# Tuning a minibinder for a cupin barrel protein

The target is a Cupin 2 conserved barrel domain protein from Bacteroidota.

Target sequence: MKVEKEVICLGHRIIPHQTSGSYDLIEGISAPGVPGPPPHYHSKYHEVFVVTEGALEFLIDGNPVTVKAGESIDIPANTLHTFTNQGESNCRYLNIHSPKGFLGLFETFGVDASEQHAFEKSVAPDVISRVLQRATDFDMHIIVS

Starting binder sequence: MKLKEFLKFFKEFLKEEGIDDLSEIAIVWRAQFLYAYGKRKGLKIDSKEELYEFFKTQLEAIK

Co-folded model of the target and the binder:
Amino acid sequence: MKVEKEVICLGHRIIPHQTSGSYDLIEGISAPGVPGPPPHYHSKYHEVFVVTEGALEFLIDGNPVTVKAGESIDIPANTLHTFTNQGESNCRYLNIHSPKGFLGLFETFGVDASEQHAFEKSVAPDVISRVLQRATDFDMHIIVS
Amino acid sequence: MKLKEFLKFFKEFLKEEGIDDLSEIAIVWRAQFLYAYGKRKGLKIDSKEELYEFFKTQLEAIK
């Protein structure tokens, strides 16, 4: 089974994997300092992150949690979260959303990794604005304040 | 330079360029991406002029 083509989505390298079960699986690679989405929750999606290289810094319901290589974090539905790679090297991780559907965000806003200026295009002001406008289409409920 | 100061200059840059259609969340998120990218590229920004040139270059990259 072929690995899906790599995209850059909101500054992160994303390699989606095809799955037959009730979940979506992606591999993510986050360069130093690249932020995750603003603090948000999902009303139906459960997430798991499994860090395979480096570390990922989460904020979970306002509480900081570091997830290191070899560790995982379970993020139930209705849990406010965000993450950032605060280290000085790439962080590599697996991310699961269950049930299926969240992969649609990466399909909608991902820039083919082979494009010239793919990173810059993936975080263009109009892209960021459209993601924020359409967040609830992907069960992303962003907390403003 | 710290992110808070970087963000301040980014907001000033947007105002000077007449870019006024971004929400506060979008501005902050964009600034965080640019800050991370600049550090990753090894950019040494010693002046406001150098910082504004970086901001301009990043706008050109998405055209």

All structures and binding effects described here are computed, not measured in a laboratory.

## A36→L

Is A36→L in the binder harmful or helpful to the complex?

Prediction: Very harmful. In the binder's second helix, A36 rests against target G33. Leucine meets target V34 and F119 instead, and the binder shifts, losing its I25 contacts with target P38 and L132. The larger side chain probably cannot fit the original arrangement.

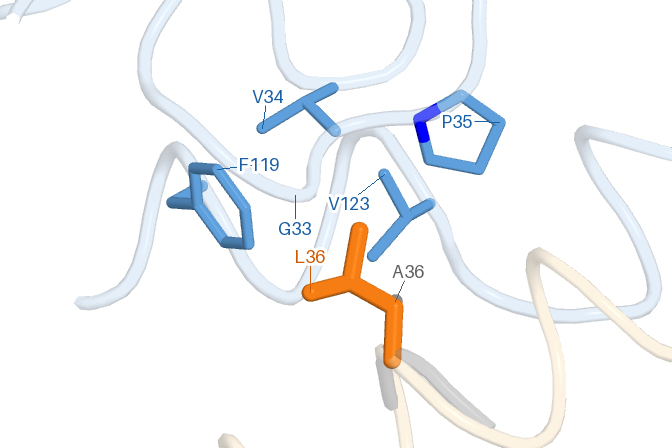
A36→L near target G33, V34 and F119, with the old side chain gray, the new one orange and target residues blue. The close-ups each come from a single predicted structure, whose polar contacts are dashed; the text follows the consensus of the predictions, so the two can differ.

## Q32→M

Would you expect Q32→M to help the binder engage the target?

Prediction: No, it should greatly hinder engagement. Q32, also in the second helix, lies against target P35. Methionine is similar in length but lacks the polar amide. The candidate has no reliable modelled placement, leaving the cause unclear.

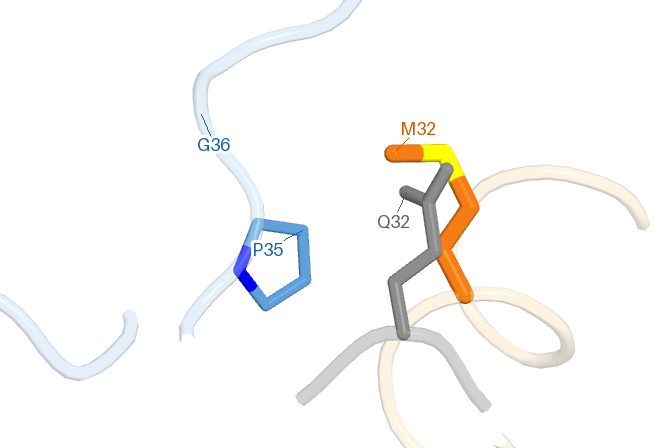
Q32→M beside target P35 and G36.

## A26→P/R30→V

Is the A26→P/R30→V candidate predicted to bind more strongly?

Prediction: No, it appears to bind far more weakly. Binder A26 only grazes the target, while R30 hydrogen-bonds to the target's V123 backbone and lies along P125 and I128. No convincing complex emerges after the substitutions. Proline may distort the second helix, and valine cannot supply that bond; either could be responsible.

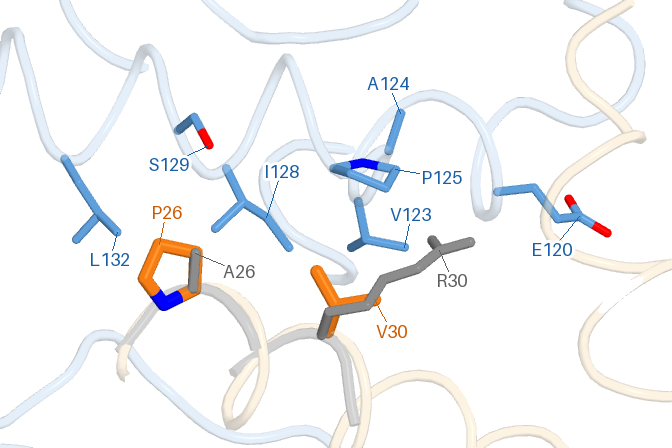
A26→P/R30→V with target V123, P125, I128 and S129.

## R30→L

Plainly put, does R30→L help or harm binding?

Prediction: It harms binding severely. Leucine still touches target P125 and I128 but loses the hydrogen bond to the V123 backbone, suggesting that nonpolar contact alone is insufficient here.

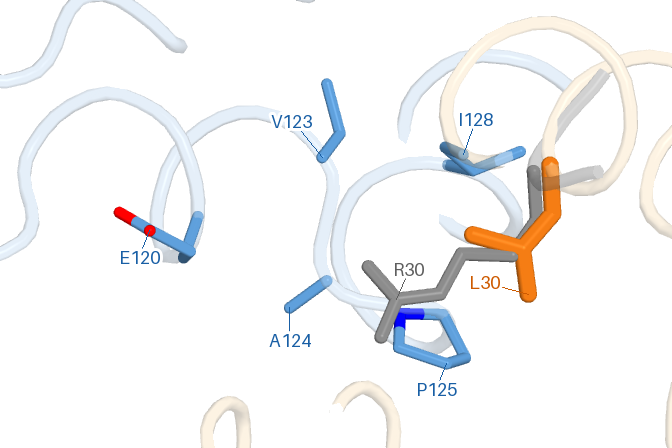
R30→L beside target V123, P125 and I128.

## A36→R

Should the A36→R candidate bind worse than the working design, still the starting sequence?

Prediction: Yes, far worse. Alanine fits against target G33, whereas the long, charged arginine leaves the binder without a dependable placement. As with leucine, crowding is a likely reason.

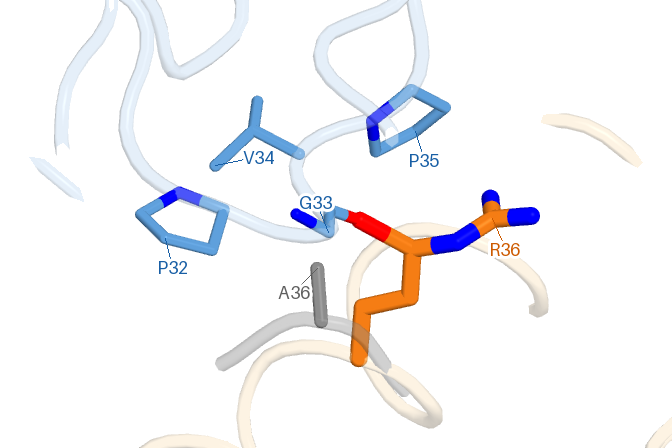
A36→R along target residues P32 to P35.

## Y37→K

Is Y37→K harmful or helpful to the complex?

Prediction: Harmful. In the second helix, tyrosine's hydrogen bond to target E120 becomes a lysine salt bridge, and binder A61 loses contact with E120. Pairing opposite charges apparently does not repay what is lost in this setting.

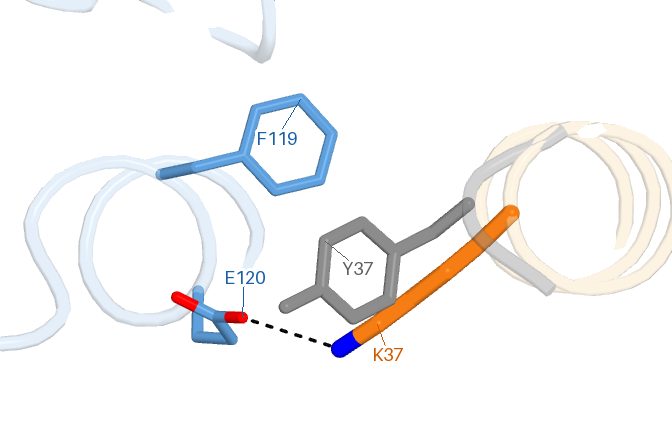
Y37→K with target F119 and E120.

## R30→L/Y37→L

Would you expect R30→L/Y37→L to help engagement?

Prediction: No, it should hinder it. The leucines touch target P125 and F119 respectively, but the hydrogen bonds to target V123 and E120 disappear. The setback is smaller than with R30→L alone, perhaps because new packing against target F119 partly compensates.

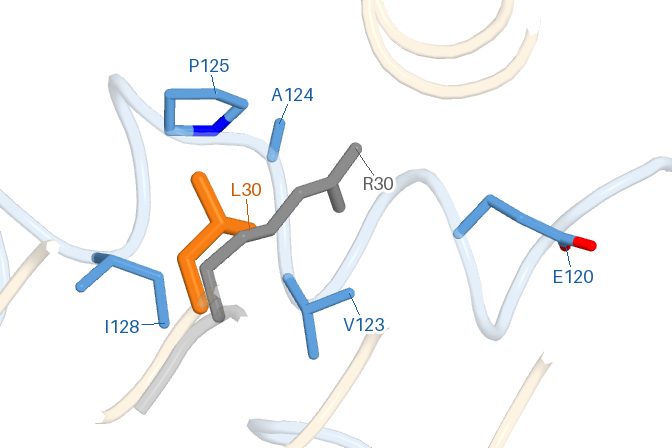
The R30→L substitution of this pair, near target V123, P125 and I128.

## W29→L/A36→N

Is the W29→L/A36→N candidate predicted to bind more strongly?

Prediction: No, it appears much weaker. From the second helix, W29 spans target L10, P37, P38, I128, V131 and L132, while binder A36 meets target G33. The candidate cannot be placed with confidence. Leucine may underfill that broad nonpolar patch and asparagine may crowd the target loop, but this pair cannot separate the effects.

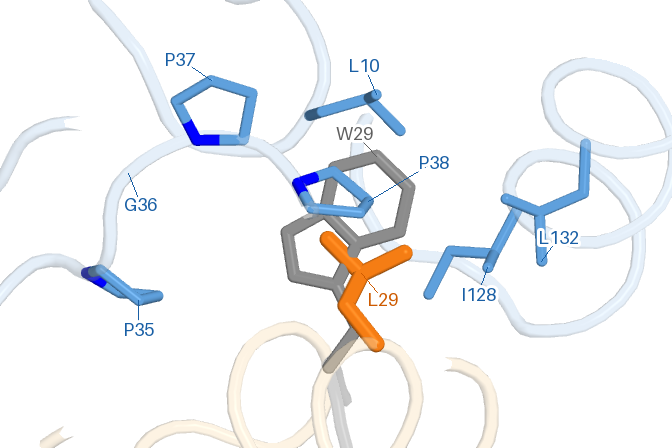
W29→L among target L10, P37, P38, I128 and L132.

## F33→N

Does F33→N help or harm binding?

Prediction: It does great harm. F33, a helical turn beyond binder W29, contacts target G11 and V123. With asparagine, no trustworthy bound arrangement emerges. A small polar amide probably suits this nonpolar surface poorly.

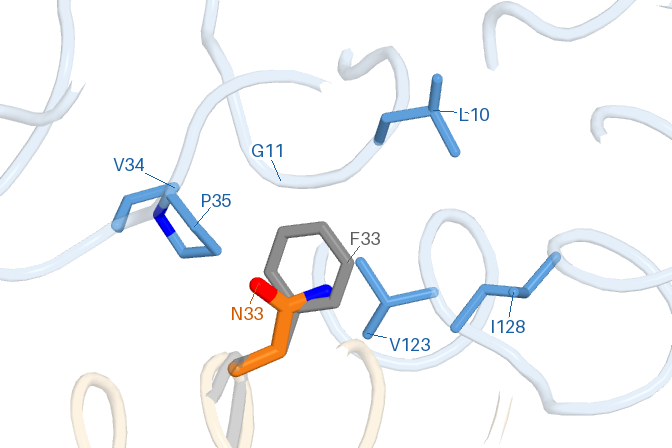
F33→N with target L10, G11 and V123.

## I25→L/Q32→E

Should I25→L/Q32→E bind worse than the working design?

Prediction: Yes, worse. Early in the second helix, leucine retains I25's contacts with target P38 and L132 but loses V144. Glutamate touches target P35 as glutamine does, while adding a negative charge. Either the lost contact or the charge could matter.

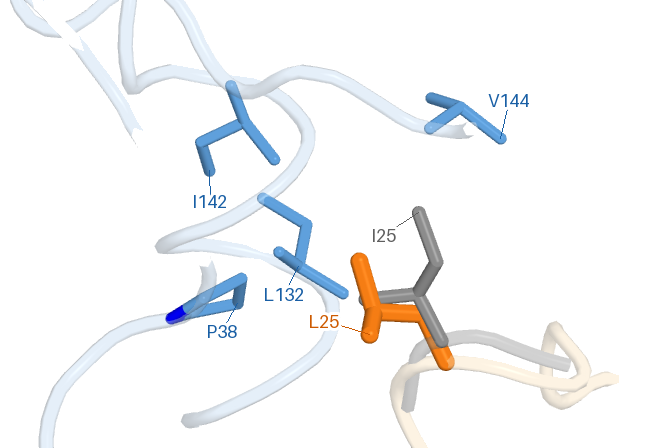
I25→L near target P38, L132 and V144.

## A36→N

Is A36→N alone harmful or helpful to the complex?

Prediction: Very harmful. Asparagine keeps alanine's contact with target G33 and even adds a hydrogen bond to its backbone, so the contacts do not explain the loss. Together with leucine and arginine, it suggests that this position has little room.

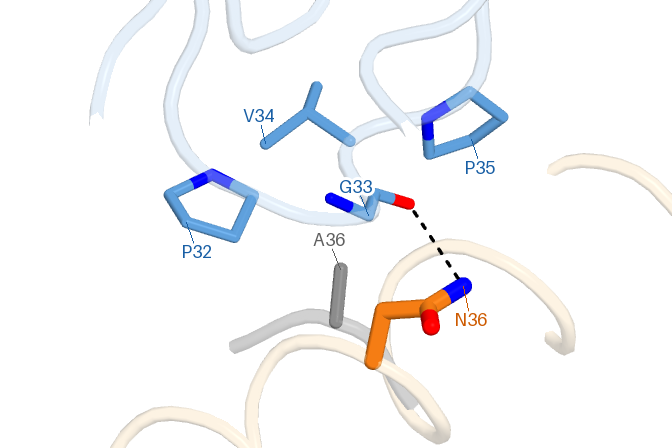
A36→N beside target G33 and V34.

## R30→I

Would you expect R30→I to help the binder engage the target?

Prediction: No, it should hinder engagement badly. Like leucine, isoleucine preserves packing with target P125 and I128 but cannot hydrogen-bond to the V123 backbone. Arginine's polar tip again seems important.

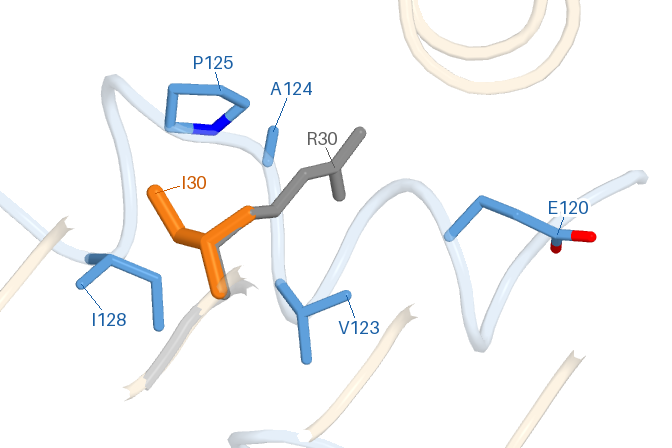
R30→I with target V123, P125 and I128.

## R40→N/A61→R

Is the R40→N/A61→R candidate predicted to bind more strongly?

Prediction: Yes, it appears stronger. In the second helix, R40 leans on target A31 and P32; asparagine keeps the P32 contact and hydrogen-bonds to its backbone. In the third helix, A61 touches target H117 and E120; arginine retains H117 and forms a salt bridge with E120.

Either new polar interaction could explain the gain, which comes despite some lost packing at binder I25 and W29. Both substitutions enter the working design.

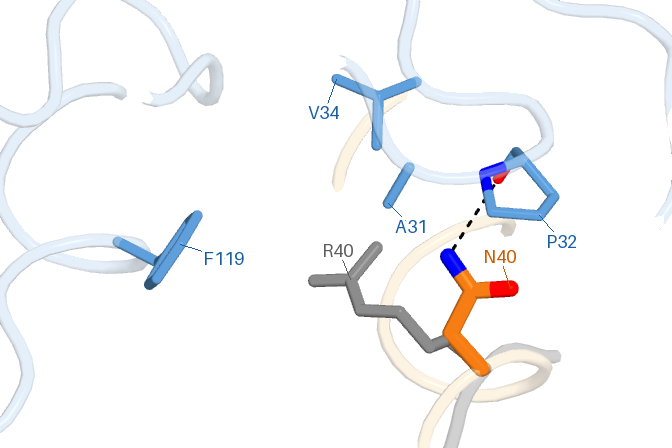
R40→N beside target A31 and P32.

## F33→I

In plain terms, does F33→I help or harm binding?

Prediction: Neither, really. In the new working design, F33 touches target G11, F119, E120 and V123. Isoleucine meets target P35, F119 and V123, suggesting that a nonpolar side chain can serve without an aromatic ring. The working design keeps F33.

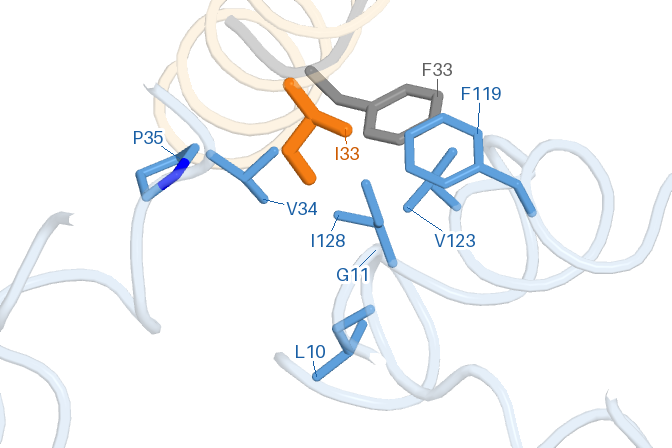
F33→I among target G11, P35, F119 and V123.

## I62→S

Should the I62→S candidate bind worse than the working design?

Prediction: No, it should bind better. In the third helix, I62 contacts target E120, K121, A124 and P125, whereas serine touches only A124. Elsewhere, binder I25 regains target P38, and binder W29 gains contact with target P35 and a hydrogen bond to the G36 backbone, although binder A26 and R30 lose some contacts.

The smaller side chain may let the second helix settle more favorably. S62 joins the working design.

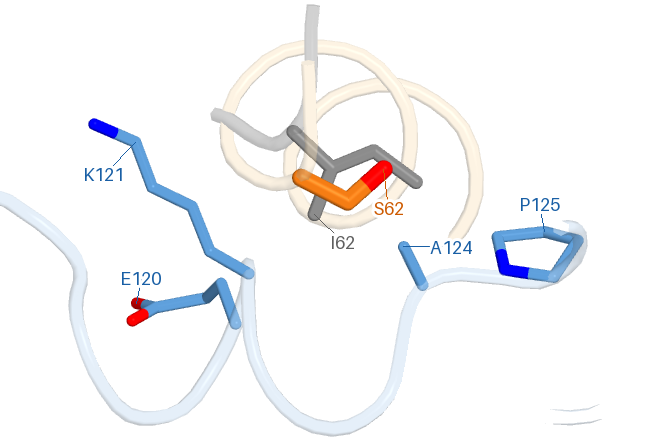
I62→S near target E120, K121, A124 and P125.

## F33→I/Y37→K

Is F33→I/Y37→K harmful or helpful to the complex?

Prediction: Neither; it is roughly neutral. Isoleucine keeps target P35 and V123 but trades L10, V34 and I128 for F119. Lysine retains tyrosine's contact with target F119 and replaces its E120 hydrogen bond with a salt bridge. The earlier cost of Y37→K therefore seems to depend on its surroundings. Neither substitution is kept.

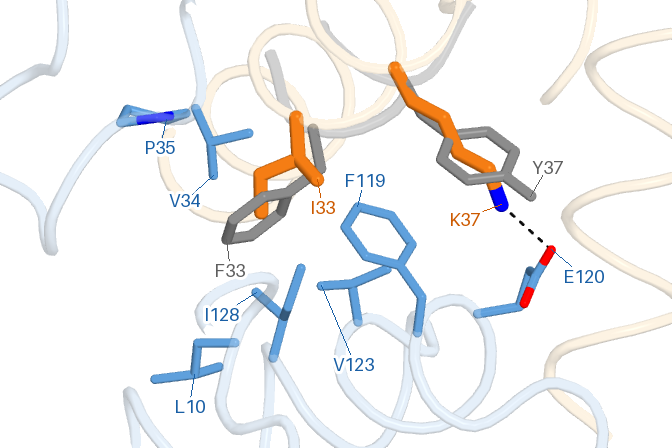
F33→I/Y37→K with target P35, F119, E120 and V123.

## F33→I/G38→A

Would you expect F33→I/G38→A to help engagement?

Prediction: No, engagement seems unaffected. Isoleucine again meets target P35, F119 and V123. Alanine generally favors helices more than glycine does, but neither makes lasting target contact at position 38 of the second helix. The working design stays unchanged.

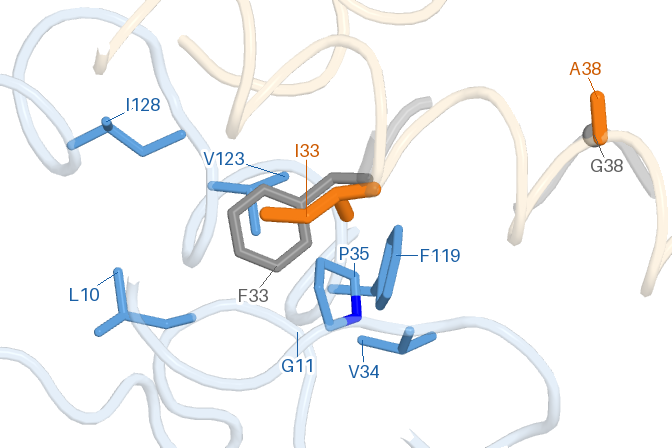
F33→I/G38→A with target P35, F119 and V123.

## I25→L/F33→I

Is the I25→L/F33→I candidate predicted to bind more strongly?

Prediction: No, it appears comparable. Leucine again loses target V144, and isoleucine repeats its contacts with target P35, F119 and V123. This tolerance hints that Q32→E is behind the I25→L/Q32→E setback, though the surrounding sequence differs. Neither substitution is carried forward.

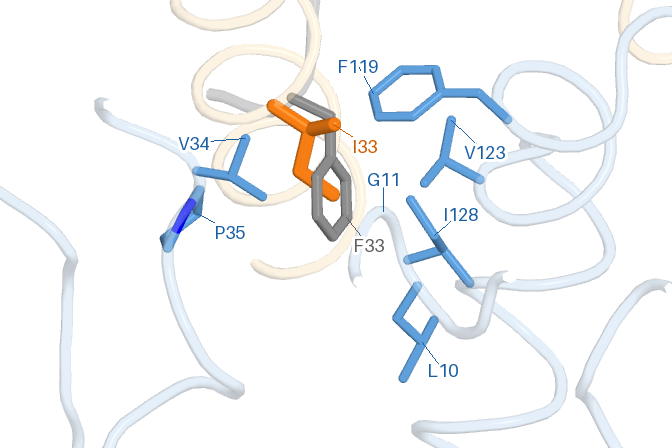
The F33→I substitution of this pair, near target P35, F119 and V123.

## What this target wants from a binder

The best design carries R40→N/A61→R/I62→S. It is predicted to bind far better than the starting design, with a confidently modelled interface.

Final binder sequence: MKLKEFLKFFKEFLKEEGIDDLSEIAIVWRAQFLYAYGKNKGLKIDSKEELYEFFKTQLERSK

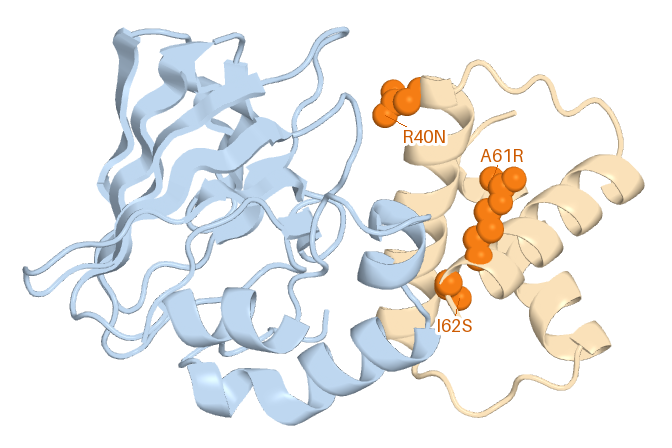
The final complex, with the target pale blue, the binder pale orange and R40→N/A61→R/I62→S as orange spheres.

The predictions favor an interface carried by the binder's second helix. At its center, W29 covers a broad nonpolar patch that includes target P37, P38 and I128. Binder positions 25 and 33 suit hydrophobic side chains: isoleucine or leucine at 25, and phenylalanine or isoleucine at 33.

Around this center, the favored polar groups reach the target's backbone, with binder R30 bonding to target V123 and binder N40 to target P32. Binder Y37 and R61 both meet target E120, although the benefit of N40 and R61 is predicted only as a pair. Small residues are favored at binder positions 36 and 62, facing target G33 and A124 respectively.

The predictions argue against enlarging binder A36, replacing R30 with a nonpolar residue, putting asparagine at position 33 or exchanging Q32 for methionine. They also caution that an added hydrogen bond or salt bridge does not guarantee a gain.